# Mutating a minibinder against a soluble lytic murein transglycosylase

The target was a soluble lytic murein transglycosylase from an unclassified member of the Spirochaetota, possibly a single domain of the protein. Enzymes of this family cleave bacterial cell wall peptidoglycan.

The site ran from Glu96 to Phe123 of the target. A helical stretch bearing Pro111, Glu112, Met115 and Ser116 lay between two loop regions, one spanning Glu96 to Met104 and the other Gly118 to Phe123. The 63-residue binder faced it with two helices and their connecting loop.

Target sequence: MIEDMYNVLARINEIKGRFGLNKVASTPEVKAATQSFSDMVDNSSILLKKELNIDPDKPLSKGDIDKIVEYYASRNNVPASLVKSIIKAESDYNPEAISPKGAMGLMQLMPETVMSLGIENPFDPEQNIKGGIIFFKDLLNSYKGDYKLALAAYNSGKGNVDKYGGVPDFKETKDYVRKVIDYYVSDEGKIKK

Starting binder: MKSVKIAKKILEKMEKRGLDPEVIEKAMEFMIEFAKVRTGDPEAAKEIKKLLEDFKKRKKKAQ

Here is the predicted structure of the unmutated complex.
């Protein structure tokens, strides 16, 4: 089960590399266009909600949050079901969640991470989801597609994973990795224990 | 200034949740840096710094 999820996610990374998607983002000409595109994406948030049939005058439902996740996960080549599992484990879909250590919003982003990602409002569901997916993707790349290590780093920090050379022997982190994988497997309906 | 408004909201939520003052101070420091570097708004950074200083005064008096 965990191996099957790992293999699927590794295959997605291979396909992304084959089509050269990472190279487009790294050239100087693309960087200049990316800054202008980032400004357009902020303005297009209203257009995205319209495209997804999300009522801008109502608080987002869980279904609305799932639509936003599906949009950004697809564009970052991360399984949407995995991101939904992270959101459930981190905040139980509460966009106003705040932890004792200062983690904020649906994907529980720390203030340092919010600053480094350029997230203006970490309690805005779309901004939090977009940034959280990018952050997880960066961790996944750092660990060469190893989802267990990326999840452990998401919870306990990259420094702790690197220091321990694997999933740290922290009850919270081990429980987190197990919980996210269990949610993901249950959502896919592939395992009966 | 939108970043000041967001920083005020974050500070209020953290105080209401009773977060450790050191955690709150660190978070506010990142929001000051965000205003300076990401927003390029030194006036917003100054206002957020004032929010942090006022918070520190409240923490000191509560001791």
């Amino acid at each position: 089960m965990i191996e099957d999820m790992y293999n699927v996610l590794a295959r997605i990374n291979e396909i992304k590399g084959r089509f050269g998607l990472n190279k487009v983002a790294s050239t100087p000409e693309v960087k200049a266009a990316t800054q202008s595109f980032s400004d357009m994406v902020d303005n297009s948030s209203i257009l995205l909600k319209k495209e997804l049939n999300i009522d801008p005058d109502k608080p987002l439902s869980k279904g609305d949050i799932d639509k936003i996740v599906e949009y950004y996960a697809s564009r970052n080549n991360v399984p949407a079901s995995l991101v939904k599992s992270i959101i459930k484990a981190e905040s139980d879909y509460n966009p106003e969640a705040i932890s004792p250590k200062g983690a904020m919003g649906l994907m529980q982003l720390m203030p340092e991470t919010v600053m480094s990602l350029g997230i203006e409002n970490p309690f805005d569901p779309e901004q939090n989801i977009k940034g959280g997916i990018i952050f997880f993707k960066d961790l996944l790349n750092s660990y060469k597609g190893d989802y267990k290590l990326a999840l452990a780093a998401y919870n306990s920090g990259k420094g702790n994973v690197d220091k321990y050379g694997g999933v740290p022997d922290f009850k919270e982190t081990k429980d987190y990795v197990r919980k996210v994988i269990d949610y993901y497997v249950s959502d896919e309906g592939k395992i009966k224990k | 200034m939108k970043s000041v408004k967001i920083a005020k909201k974050i500070l209020e939520k953290m105080e209401k949740r009773g977060l450790d003052p050191e955690v709150i101070e660190k978070a506010m420091e990142f929001m000051i840096e965000f205003a300076k570097v990401r927003t390029g708004d030194p006036e917003a950074a100054k206002e957020i710094k004032k929010l942090l200083e006022d918070f520190k005064k409240r923490k000191k008096k509560a001791q």

All structures were modeled, so every effect on binding is a prediction rather than a measurement.

## Round 1: Lys9Glu/Met14Gln

On the binder's first helix, Lys9 grazed target Glu96, while Met14 packed against Ile98 and Gly102. The variant ranked far lower than the start, and no reliable pose emerged. Glu9 may have repelled Glu96, or the polar Gln14 may have suited a greasy patch poorly.

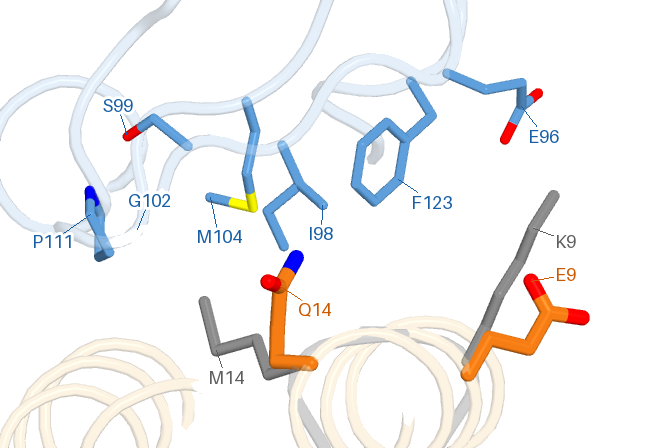
Lys9Glu/Met14Gln on the earlier pose near target Glu96, Ile98 and Gly102, with old side chains gray, new ones orange and target residues blue. In every panel, a dashed line is a polar contact in that particular model; the text follows the consensus of the predictions, so the two can differ.

## Round 2: Arg17Tyr/Arg38Met

Binder Arg17 lay against target Ile98 and hydrogen-bonded to its backbone; Arg38, on the second helix, brushed Met115 through Gly118. Predicted binding was much weaker. The placement was uncertain, but losing the backbone bond was one plausible cause.

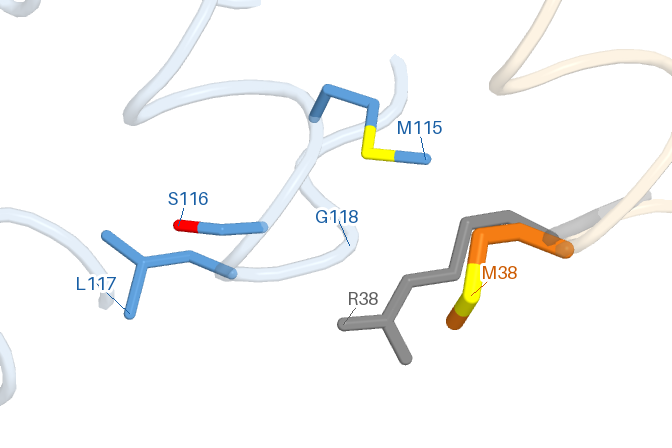
Arg38Met on the earlier pose, beside target Met115 through Gly118.

## Round 3: Phe30Arg/Arg38His

Phe30, on the binder's second helix, covered target Pro111, Glu112 and Met115, while Arg38 was peripheral. This pair ranked far lower.

Arg30 touched Met110 and formed a salt bridge with Glu112, and His38 made no lasting contact. The binder shifted, bringing its Met31 onto Pro111 and Met115 but taking its Ile6 off Asn121 and its Ile10 off Pro122 and Phe123. The new contacts apparently did not compensate.

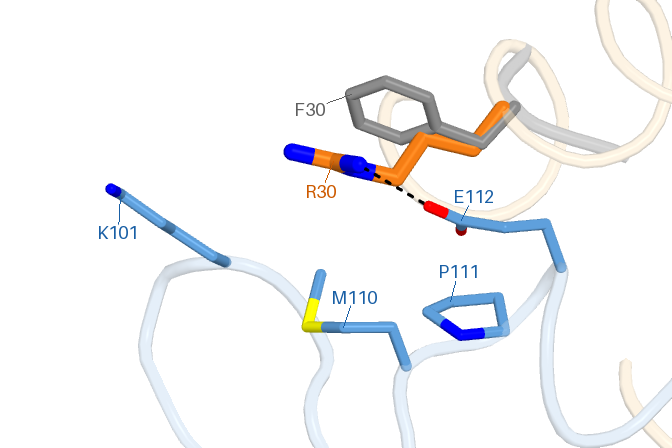
Phe30Arg near target Met110, Pro111 and Glu112, with the old binder laid onto the new pose.

## Round 4: Glu33Trp/Phe34Leu

Binder Glu33 and Phe34 both rested on target Met115, and Phe34 also reached Gly118, Ile119 and Glu120. The variant was predicted to bind far more weakly and could not be placed with confidence. Leucine may have covered less surface than the ring, or tryptophan may have crowded Met115.

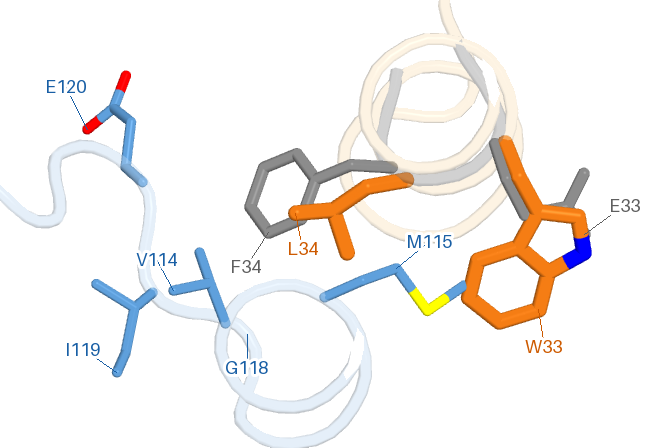
Glu33Trp/Phe34Leu on the earlier pose, near target Met115 and Gly118 through Glu120.

## Round 5: Ile6Leu/Leu19Pro

Binder Ile6 packed against target Glu120 and Asn121, and Leu19, in the connecting loop, against Ile98 and Pro100. The ranking fell steeply, with no dependable pose. Proline could have distorted the loop, although losing the β-branched shape at position 6 might also have mattered.

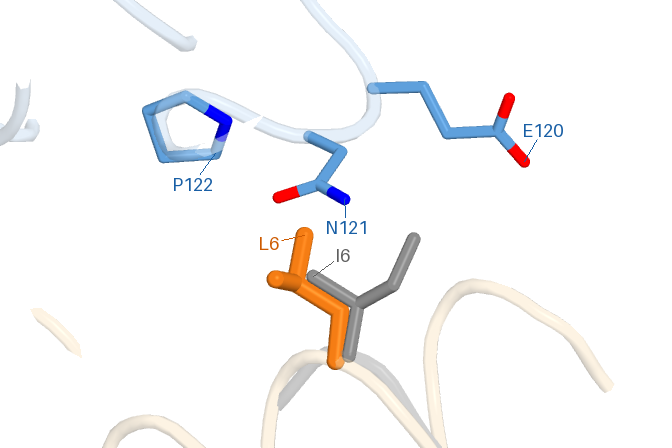
Ile6Leu on the earlier pose, beside target Glu120, Asn121 and Pro122.

## Round 6: Leu19Met/Arg38Lys

These conservative mutations replaced binder Leu19, on target Ile98 and Pro100, and Arg38, at the edge of the site. The design ranked far lower. No credible complex formed, and the earlier contacts did not explain so large a drop.

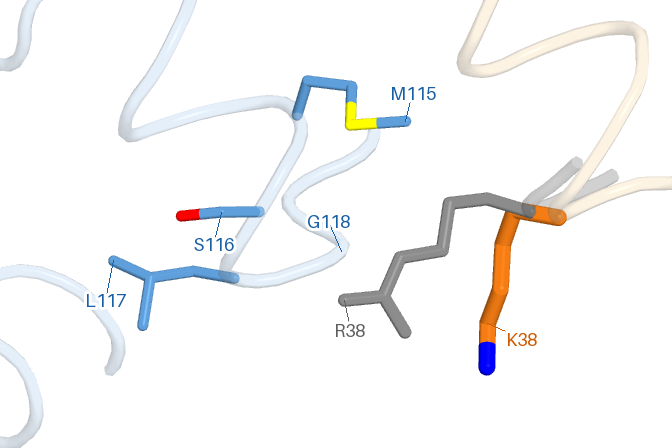
Arg38Lys on the earlier pose, next to target Met115 through Gly118.

## Round 7: Lys2Arg/Met14Gln

Binder Lys2 formed a salt bridge with target Glu120, and Met14 sat on Ile98 and Gly102. Binding was predicted to be far weaker, and the pose was unresolved. Since arginine preserved the charge and Gln14 had also featured in round 1, suspicion fell on the glutamine.

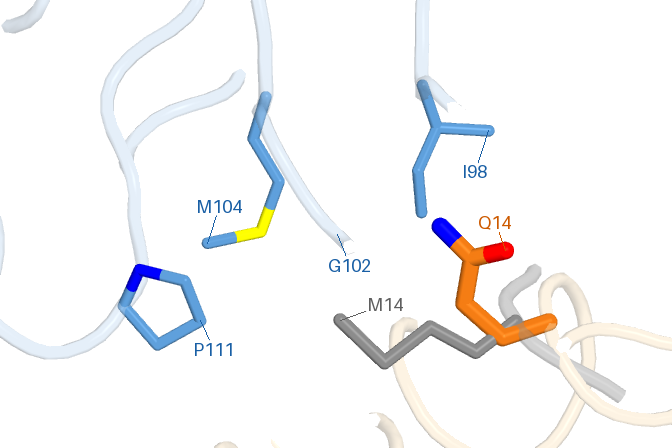
Met14Gln on the earlier pose, among target Ile98, Gly102 and Met104.

## Round 8: Lys13Arg/Arg38Met

Binder Lys13 paired with target Glu96 and lay against Phe123, whereas Arg38 only skimmed the surface. The variant ranked much lower and had no trustworthy pose. Every replacement of Arg38 so far had accompanied a large drop, though its faint contacts offered no clear reason.

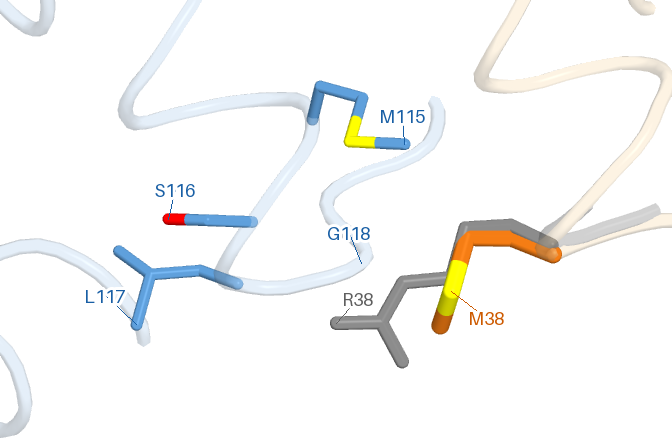
Arg38Met on the earlier pose, alongside target Met115 through Gly118.

## Round 9: Lys13Glu/Leu19Tyr

The mutations replaced binder Lys13, the partner of target Glu96, and Leu19, which touched Ile98 and Pro100. Predicted binding weakened sharply, leaving the starting sequence as the best design so far. No firm pose was found; charge repulsion from Glu96 and an oversized ring in the loop were both possible causes.

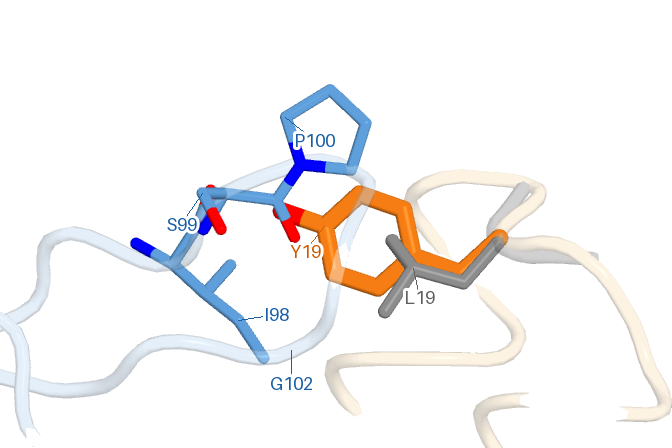
Leu19Tyr on the earlier pose, near target Ile98 and Pro100.

## Round 10: Lys2Arg/Met14Tyr

Binder Lys2 had paired with target Glu120, and Met14 had packed on Ile98 and Gly102. This variant was predicted to bind more tightly and became the best design so far.

Arg2 kept the salt bridge and reached Gly118. Tyr14 retained methionine's contacts, added Met104 and hydrogen-bonded to the Gly102 backbone. The pose shifted: binder Ile6 moved from Asn121 to Met115, Gly118 and Ile119, and Ile10 left Pro122 and Phe123.

Round 7 differed only in having glutamine at position 14, so tyrosine was much the better partner for Arg2. It probably suited the patch by combining a broad nonpolar ring with a hydroxyl for exposed backbone.

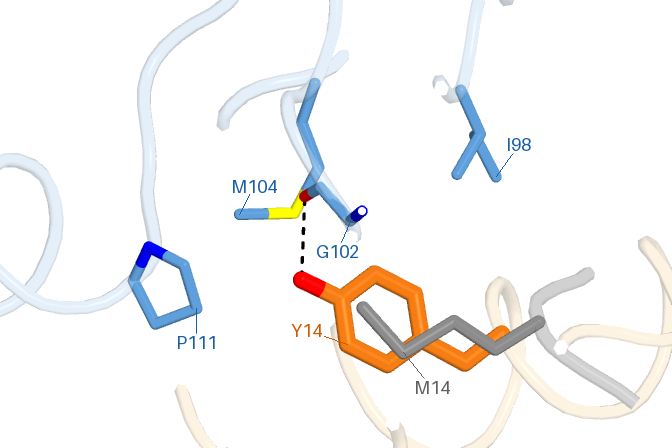
Met14Tyr among target Ile98, Gly102 and Met104.

## Round 11: Leu19Trp/Phe34Tyr

Binder Leu19 touched target Ile98 and Pro100, and Phe34 now lay on Met115 and Ser116. The pair ranked far below the round 10 design and gave no convincing pose. Tryptophan may have fitted the loop poorly, as every replacement of Leu19 had accompanied a steep fall.

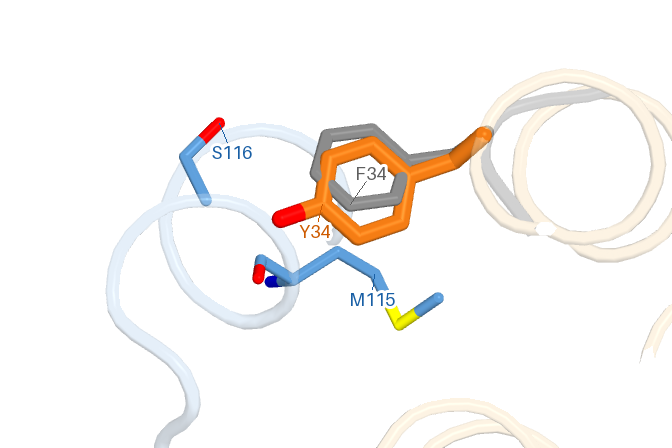
Phe34Tyr on the earlier pose, beside target Met115 and Ser116.

## Round 12: Ile6Thr/Phe30Thr

Binder Ile6 contacted target Met115, Gly118 and Ile119, while Phe30 now touched only Glu112. The variant ranked higher, and both threonines were carried forward.

Thr6 packed on Glu120 and hydrogen-bonded to the backbone of Ile119 and Glu120, and Thr30 stayed on Glu112. Binder Ser3, Ile10 and Ala27 gained contacts with target Met115, Pro122 and Pro111, respectively, while Arg2 left Gly118. A small hydroxyl side chain plausibly matched the loop's backbone better than isoleucine, but the mutations were not tested separately.

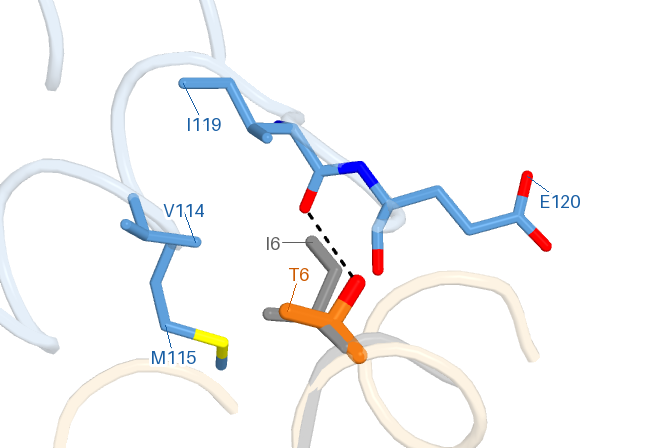
Ile6Thr near target Met115, Ile119 and Glu120, with the old binder laid onto the new pose.

## Round 13: Phe34Tyr/Arg38Asn

Binder Phe34 rested on target Met115 and Ser116, and Arg38 no longer made a steady contact. The ranking was essentially unchanged, and neither mutation was kept. Tyr34 reproduced the old packing, and Asn38 stayed disengaged. This tolerance of Tyr34 pointed toward Trp19 as the problem in round 11, although the background had changed.

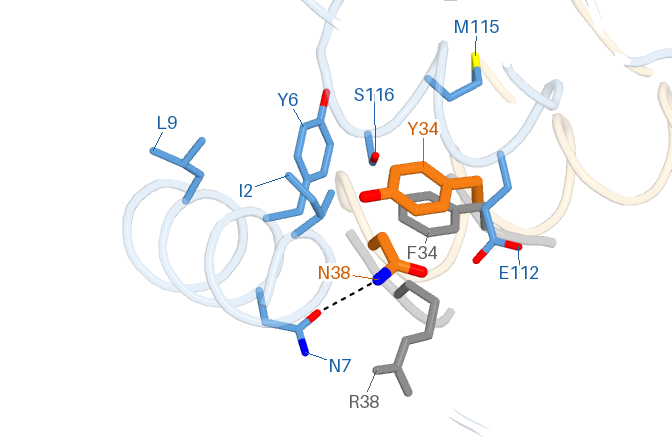
Phe34Tyr/Arg38Asn with target Glu112, Met115 and Ser116.

## Round 14: Lys9Ile/Phe34His

Binder Lys9 now lay against target Asn121, and Phe34 against Met115 and Ser116. Tighter binding was predicted, making this the best design so far.

Ile9 kept Asn121 and added Phe123, a natural partner for a nonpolar side chain. His34 preserved the ring packing and hydrogen-bonded to Ser116, which neither phenylalanine nor tyrosine had done. Binder Arg2 also gained a hydrogen bond to the Gly118 backbone. Either mutation, or both, could have supplied the gain.

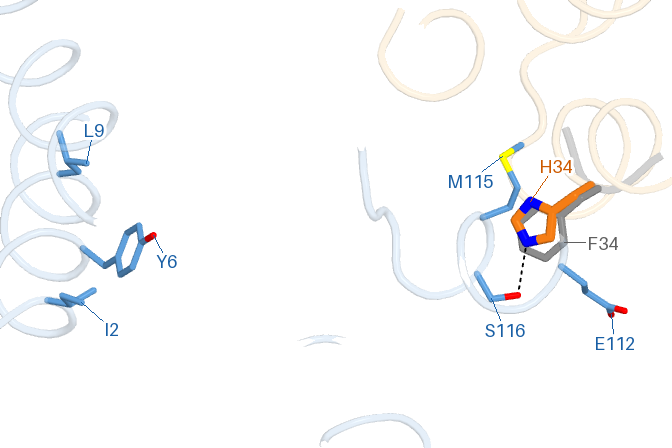
Phe34His beside target Glu112, Met115 and Ser116.

## Round 15: Lys13Arg/Glu33Asn

Binder Lys13 engaged target Glu96 and Phe123, while Glu33 had no persistent partner by this stage. The variant ranked about level with the round 14 design and was not adopted. Arg13 kept the salt bridge and packing, and Asn33 remained free. Either positive residue seemed adequate here, so Arg13 alone was an unlikely explanation for round 8.

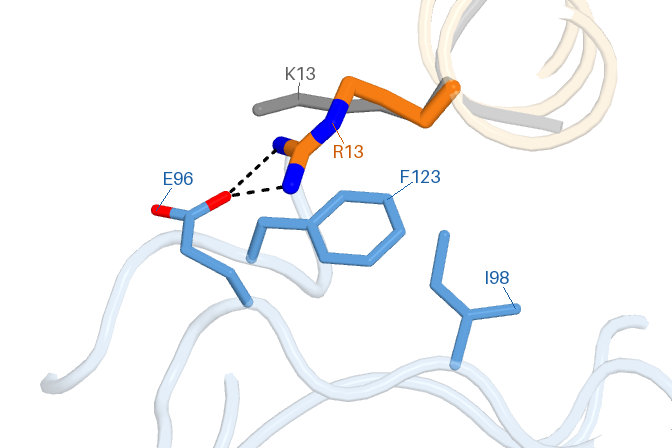
Lys13Arg near target Glu96, Ile98 and Phe123.

## Round 16: Thr6Arg/Ile9Gln

Binder Thr6 bonded to the backbone of target Ile119 and Glu120, and Ile9 packed on Asn121 and Phe123. The variant was predicted to bind more weakly and was dropped.

Arg6 touched Met115 and Glu120 but kept only the Ile119 backbone bond. Gln9 hydrogen-bonded to Asn121 and lost Phe123. Binder Arg2 lost its bond to Gly118, Ser3 left Met115, and Lys5 stopped packing on Glu120. The longer side chains probably loosened the fit along this loop.

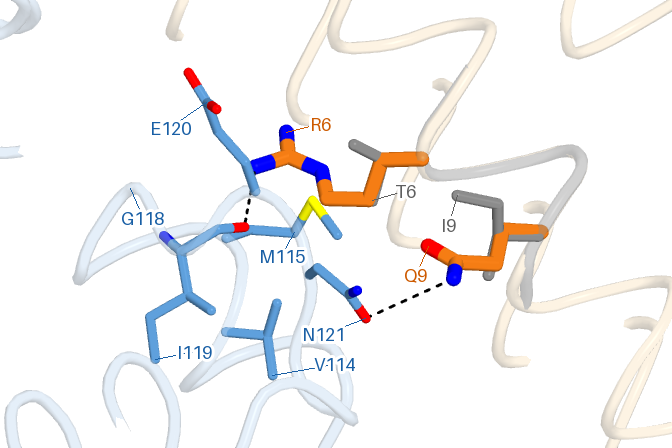
Thr6Arg/Ile9Gln near target Met115 and Gly118 through Asn121, with the old binder laid onto the new pose.

## The resulting design

The round 14 design was the best overall, carrying Lys2Arg/Ile6Thr/Lys9Ile/Met14Tyr/Phe30Thr/Phe34His. It ranked far higher than the start, and its predicted interface was confident.

Final binder: MRSVKTAKIILEKYEKRGLDPEVIEKAMETMIEHAKVRTGDPEAAKEIKKLLEDFKKRKKKAQ

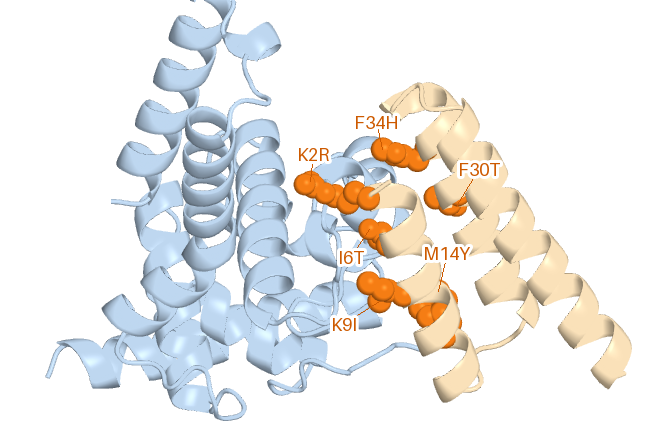
The final complex, with the target pale blue, the binder pale orange and side chains that differ from the start as orange spheres.

## What the predictions favored

The first helix carried much of the interface. The predictions favored binder Tyr14 for the target's Ile98, Gly102 and Met104 patch, and a small hydroxyl side chain, Thr6, for the Ile119 and Glu120 backbone. Nonpolar Ile9 and Ile10 covered Phe123 and Pro122. Positive residues complemented the target's acids, with lysine or arginine at position 13 facing Glu96, and Lys5 and Arg2 beside Glu120.

Beyond these, binder Arg17 and Leu19 held target Ile98. On the second helix, Thr30 met Glu112, Met31 covered Pro111 and Met115, and His34 offered a ring to Met115 and a hydrogen bond to Ser116. Positions 33 and 38 tolerated asparagine once out of contact.

The predictions argued against glutamine at 14, replacing Leu19, acidic residues near target Glu96, and arginine at 30 or 6, even where it made a salt bridge or hydrogen bond. These cautions all rested on paired mutations, so the blame on any single residue remained an inference.